Mutations in a nanobody against Deinococcus gluconokinase

Target sequence: MRLVMMGVTGSGKTVLGQALARRLGSPFLDADDVHTPQARAQMAAGVGLTDADRAPWLARLRGELLARPDVVLACSALRRAYRDALRVGGVRFLFLNVPEDVLRARLAARSGHYAGAALLPSQFATLEPPGPDEADVLTLDVTAADTPADLARRALAALGAA

Starting nanobody: QVQLVESGGGLVQAGGSLRLSCAASGFTFSKHWMYWYRQAPGKEREWVAAISKSGSTPEYADSVKGRFTISRDNAKNTVYLQMNSLKPEDTAVYYCYVRTRGAYWGQGTQVTVSA

The site combined helical target residues (Glu100, Arg104, Pro121, Phe124, Ala125) with strand residues (Asn97, Asp141) and nearby loops. Numbering is sequential along each chain, not an antibody scheme. All structures and effects on binding were computed, and none was measured.

The first mutant changed binder tyrosine 35 to phenylalanine and arginine 101 to serine. Tyr35, in CDR1, had hydrogen-bonded to target Glu100 and Arg104 and packed against Phe124, while Arg101, in CDR3, had formed a salt bridge with target Asp141. The predicted grip loosened, and no reliable pose emerged. Losing the hydroxyl, the charge or both could have been responsible.

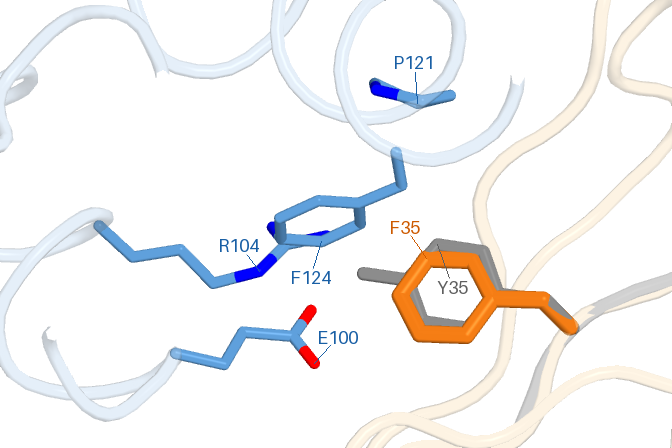
Tyrosine 35 to phenylalanine, laid onto the earlier pose near target Glu100, Arg104 and Phe124, with the old side chain gray, the new one orange and target residues blue. Throughout, dashed lines are the polar contacts of just the one model drawn; the discussion ignores those that don't recur across predictions.

In CDR2, binder lysine 53 to tyrosine replaced a salt-bridge partner of target Asp101. Against the running best, this mutant lost on predicted affinity. Its placement was uncertain, but a neutral ring could not have kept the charge pair.

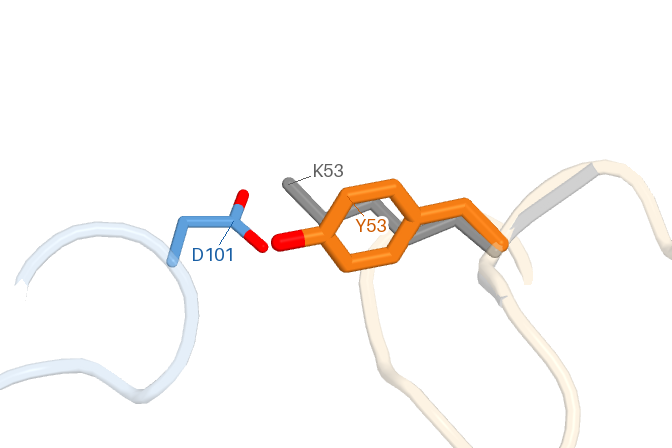
Lysine 53 to tyrosine, laid onto the earlier pose beside target Asp101.

Binder lysine 53 to glutamate reversed the charge facing Asp101. The mutant was dropped, with weaker computed binding. It had no dependable pose, and repulsion between the two acids was a plausible cause.

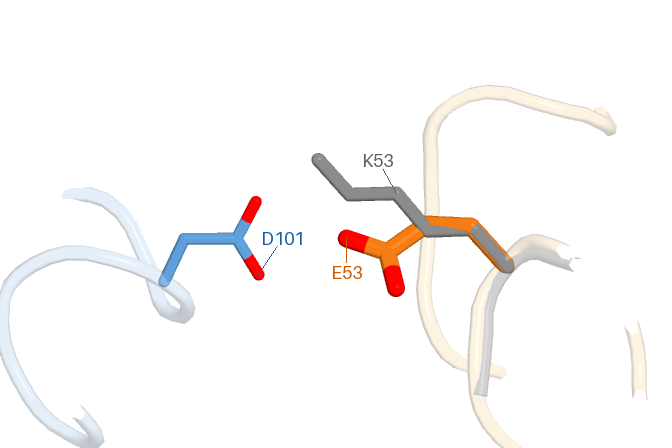
Lysine 53 to glutamate, laid onto the earlier pose beside target Asp101.

The binder was next altered by tyrosine 97 to leucine and arginine 101 to isoleucine, CDR3 positions that had met target Phe124 and Asp141, respectively. Its modelled hold weakened, and its position became unclear. An aromatic contact and a salt bridge were removed together, so their costs could not be separated.

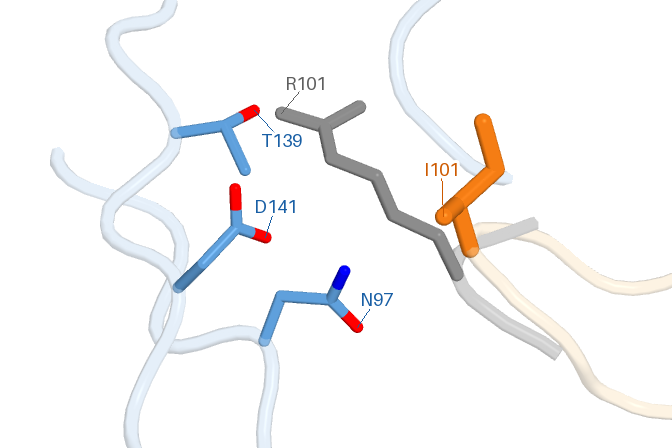
Arginine 101 to isoleucine, laid onto the earlier pose near target Asn97, Thr139 and Asp141.

Binder tryptophan 33 to asparagine replaced a CDR1 ring that had rested on target Glu100 and Arg104. The mutant fell behind the running best in predicted affinity. No trustworthy pose resulted; a small amide probably could not cover those long side chains as the indole had.

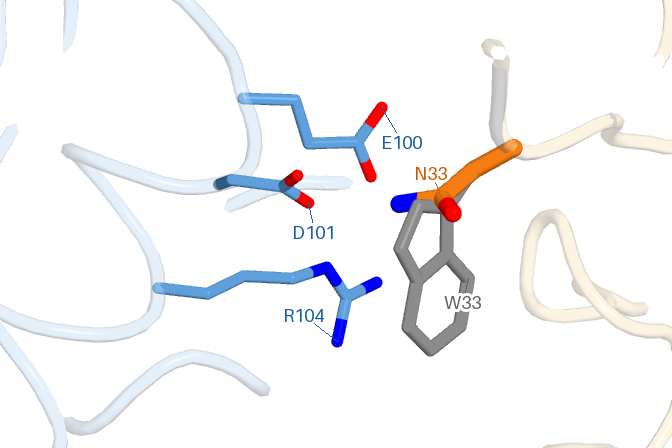
Tryptophan 33 to asparagine, laid onto the earlier pose near target Glu100, Asp101 and Arg104.

Binder tyrosine 97 to methionine and arginine 101 to asparagine revisited the contacts with target Phe124 and Asp141. This mutant was discarded, being predicted to bind worse. Its pose was unresolved, and a flexible chain and a neutral amide apparently could not jointly replace the ring and the charge.

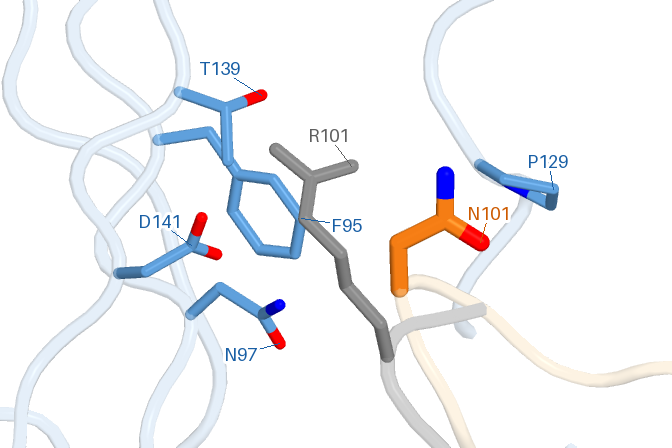
Arginine 101 to asparagine, with target Asn97, Thr139 and Asp141.

Binder lysine 53 to leucine was combined with alanine 103 to phenylalanine. Lys53 had paired with target Asp101, and Ala103, in CDR3, had touched Pro129. The predicted grip tightened, and both mutations entered the running best. Leu53 made no consistent target contact, whereas Phe103 lay against target Phe95, Leu127 and Pro129. Binder framework Glu44 also gained a salt bridge with target Arg79. Covering the hydrophobic patch may have outweighed the lost Asp101 pairing, though this mutant alone could not assign credit.

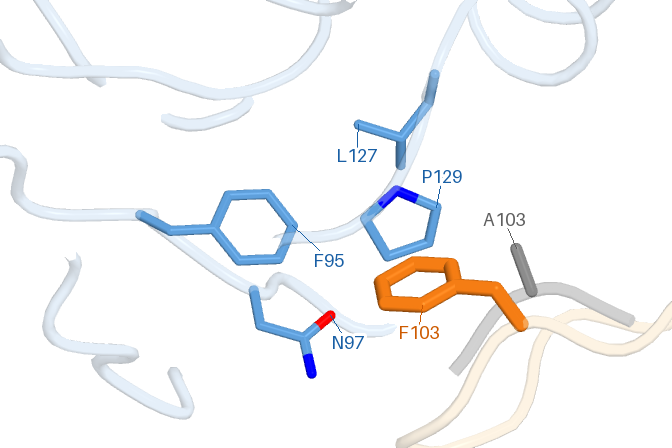
Alanine 103 to phenylalanine, with target Phe95, Asn97, Leu127 and Pro129.

From that design, binder tyrosine 35 to aspartate and phenylalanine 103 to tyrosine altered the hydrogen bonds to target Glu100 and Arg104 and the packing on the hydrophobic patch. Against the running best, the mutant lost heavily on predicted affinity. No firm pose was found. An acid near Glu100 or a hydroxyl in the patch could each have been unfavorable.

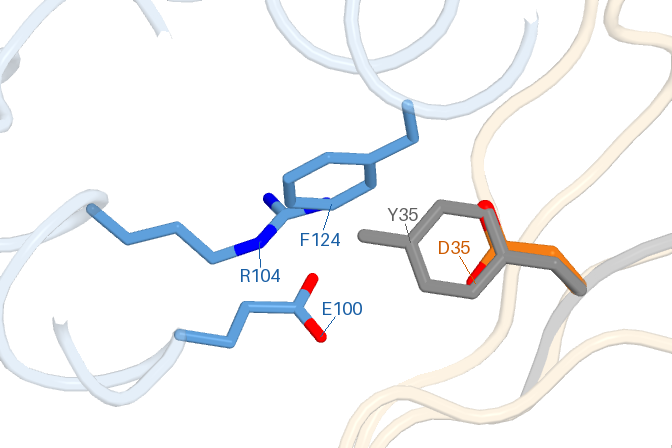
Tyrosine 35 to aspartate, laid onto the earlier pose near target Glu100, Arg104 and Phe124.

Binder glutamate 59 to aspartate shortened a CDR2 residue that had formed a salt bridge with target Arg104, and phenylalanine 103 to isoleucine replaced the ring on the patch. The mutant was dropped, with far weaker modelled binding and no settled pose. Either shorter side chain may have failed to reach its partners.

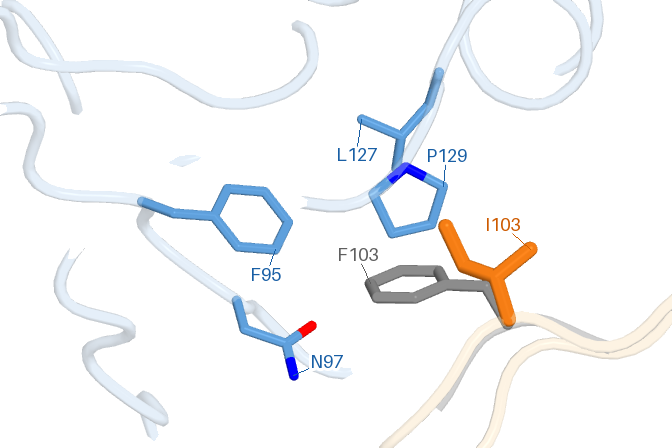
Phenylalanine 103 to isoleucine, laid onto the earlier pose near target Phe95, Leu127 and Pro129.

The binder was then altered by tyrosine 35 to asparagine and phenylalanine 103 to aspartate, removing the rings that had met target Glu100 and Phe95, among others. Its predicted hold loosened greatly, and it could not be placed reliably. Asparagine probably lacked reach, and a carboxylate would be costly to bury among hydrophobic residues.

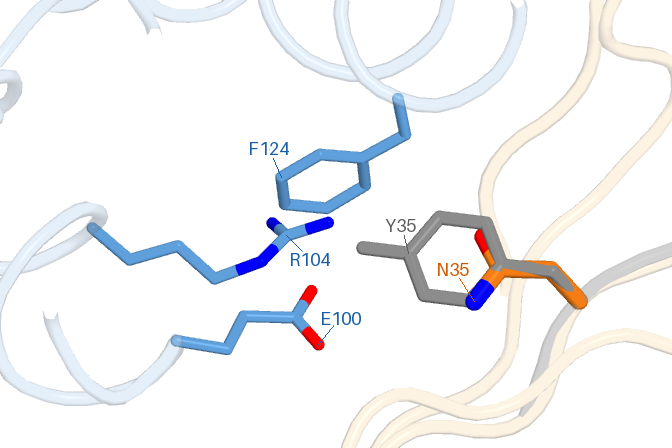
Tyrosine 35 to asparagine, laid onto the earlier pose near target Glu100, Arg104 and Phe124.

Binder arginine 101 to isoleucine was tried alone. Besides pairing with target Asp141, Arg101 now made a backbone hydrogen bond to target Asn97. The mutant trailed the running best by far in computed affinity. Its pose was uncertain, but since isoleucine retains the backbone groups, the lost charge and reach were the likelier cause.

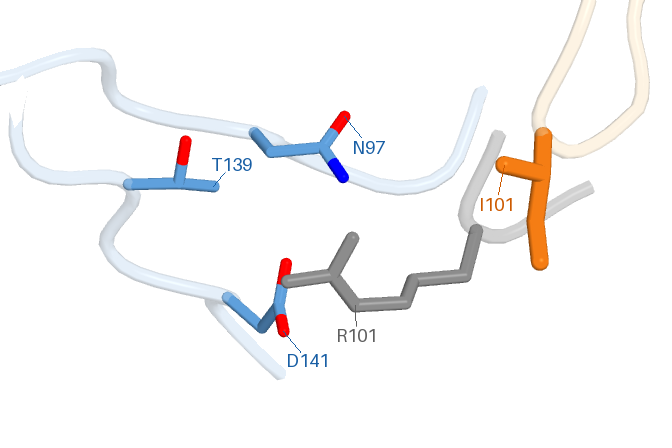
Arginine 101 to isoleucine, with target Asn97, Thr139 and Asp141.

Binder tyrosine 35 to isoleucine came with arginine 99 to glutamate. Tyr35 had bonded to target Glu100 and Arg104; Arg99, in CDR3, had hydrogen-bonded to target Asn97 and the Val98 backbone and leaned on Phe124. The mutant was set aside, with much poorer predicted binding and no credible pose. Both mutations removed hydrogen-bond donors, which might explain the loss.

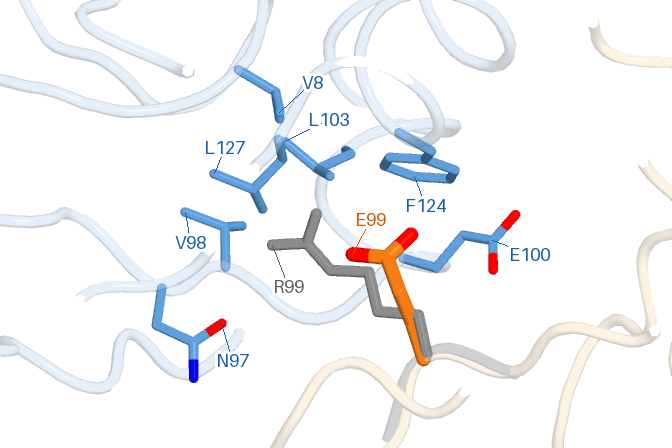
Arginine 99 to glutamate, laid onto the earlier pose near target Asn97, Val98, Glu100 and Phe124.

Binder tyrosine 35 to glycine and phenylalanine 103 to methionine again changed the residues facing target Glu100 and the hydrophobic patch. The modelled grip slackened sharply, leaving the pose in doubt. Glycine could have left a cavity, so methionine's own suitability remained unknown.

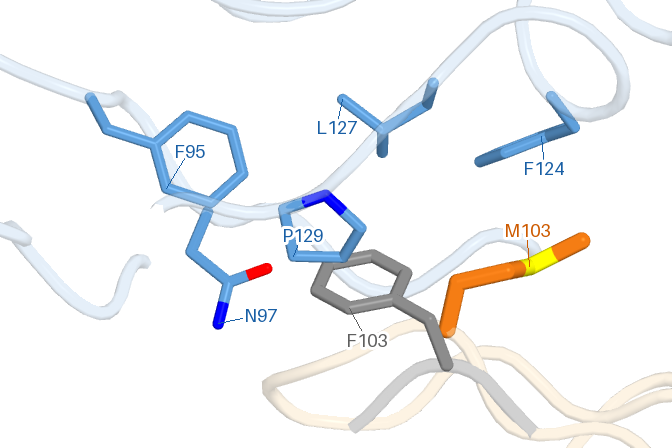
Phenylalanine 103 to methionine, with target Phe95, Leu127 and Pro129.

Binder phenylalanine 103 to alanine removed the ring from target Phe95, Leu127 and Pro129 while keeping Leu53. Against the running best, the mutant lost by a wide margin on predicted affinity, and it had no reliable pose. This isolated Phe103 as important and suggested that Leu53 alone had not produced the earlier gain.

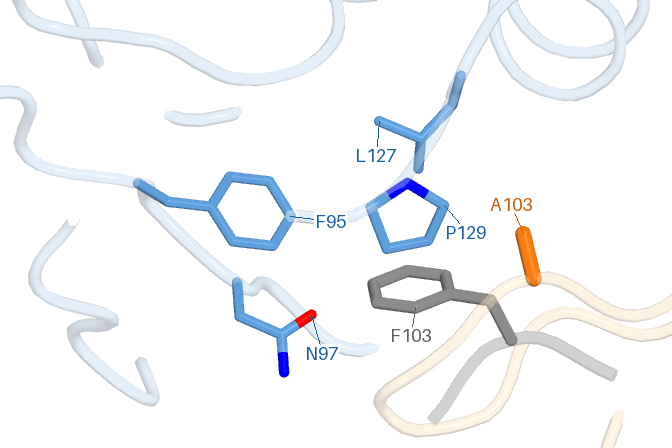
Phenylalanine 103 to alanine, with target Phe95, Leu127 and Pro129.

Binder arginine 99 to lysine kept the positive charge at the position touching target Asn97, Val98 and Phe124. The mutant was predicted to bind far better and became the running best. Lys99 made the same hydrogen bonds and the same contact with Phe124, so the contacts did not explain the gain. Its slimmer tip may simply have fitted more easily.

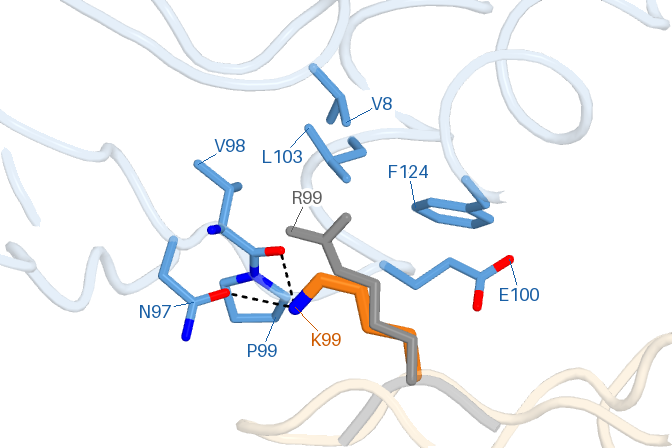
Arginine 99 to lysine, with target Asn97, Val98, Glu100 and Phe124.

That binder was altered by tyrosine 35 to asparagine alone. Tyr35 still bonded to target Glu100 and Arg104, and its packing now included Pro121 as well as Phe124. The computed hold weakened greatly, with no dependable pose. Polarity was apparently insufficient without tyrosine's length and ring.

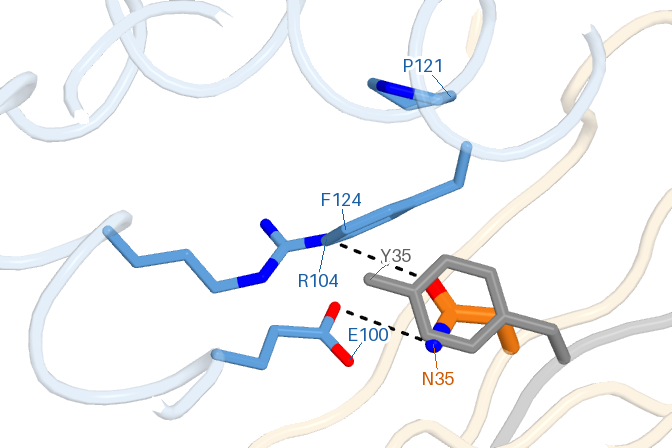
Tyrosine 35 to asparagine, with target Glu100, Arg104, Pro121 and Phe124.

Binder arginine 101 to phenylalanine and phenylalanine 103 to isoleucine changed the partner of target Asp141 and the ring covering target Phe95, Asn97, Leu127 and Pro129. The mutant fell far below the running best in predicted affinity. Its placement was unclear, and a ring at 101 apparently could not compensate for losing both the salt bridge and the ring at 103.

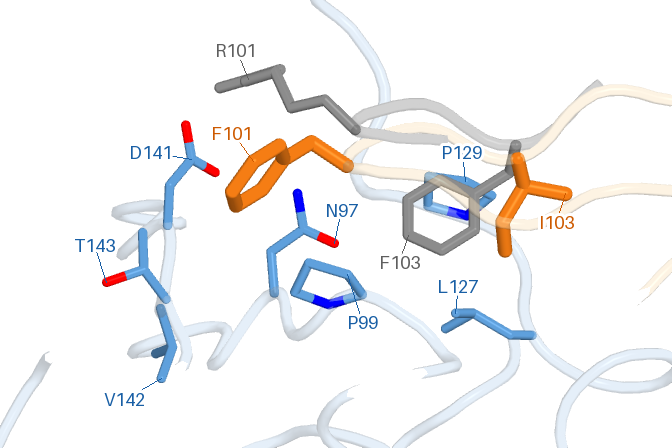
Arginine 101 to phenylalanine and phenylalanine 103 to isoleucine, with target Asn97, Leu127, Pro129 and Asp141.

The best design overall carried lysine 53 to leucine, arginine 99 to lysine and alanine 103 to phenylalanine. It was predicted to bind far better than the start, with a confidently modelled interface.

Final nanobody: QVQLVESGGGLVQAGGSLRLSCAASGFTFSKHWMYWYRQAPGKEREWVAAISLSGSTPEYADSVKGRFTISRDNAKNTVYLQMNSLKPEDTAVYYCYVKTRGFYWGQGTQVTVSA

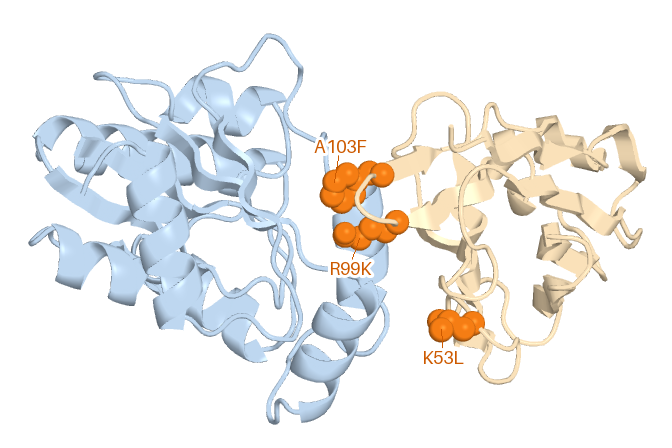
The whole final complex, with the target pale blue, the binder pale orange and side chains that differ from the start as orange spheres.

The predictions favored a binder with phenylalanine at 103 over the target's hydrophobic patch, lysine at 99 donating hydrogen bonds to target Asn97 and Val98, and arginine at 101 opposite Asp141. Along the helices, they favored binder Trp33 and Tyr35 against target Glu100 and Arg104. Binder Tyr97 on Phe124 and Glu59 on Arg104 were retained, but were changed only alongside other residues. Binder framework Tyr37, Glu44, Trp47 and Trp105 also made contacts and went untested.

The predictions argued against shrinking the rings at binder positions 33, 35 and 103, or removing the charge at 101. Tyrosine and glutamate at binder position 53 were also disfavored, and its salt bridge was given up without a net predicted loss only when Phe103 came with the change.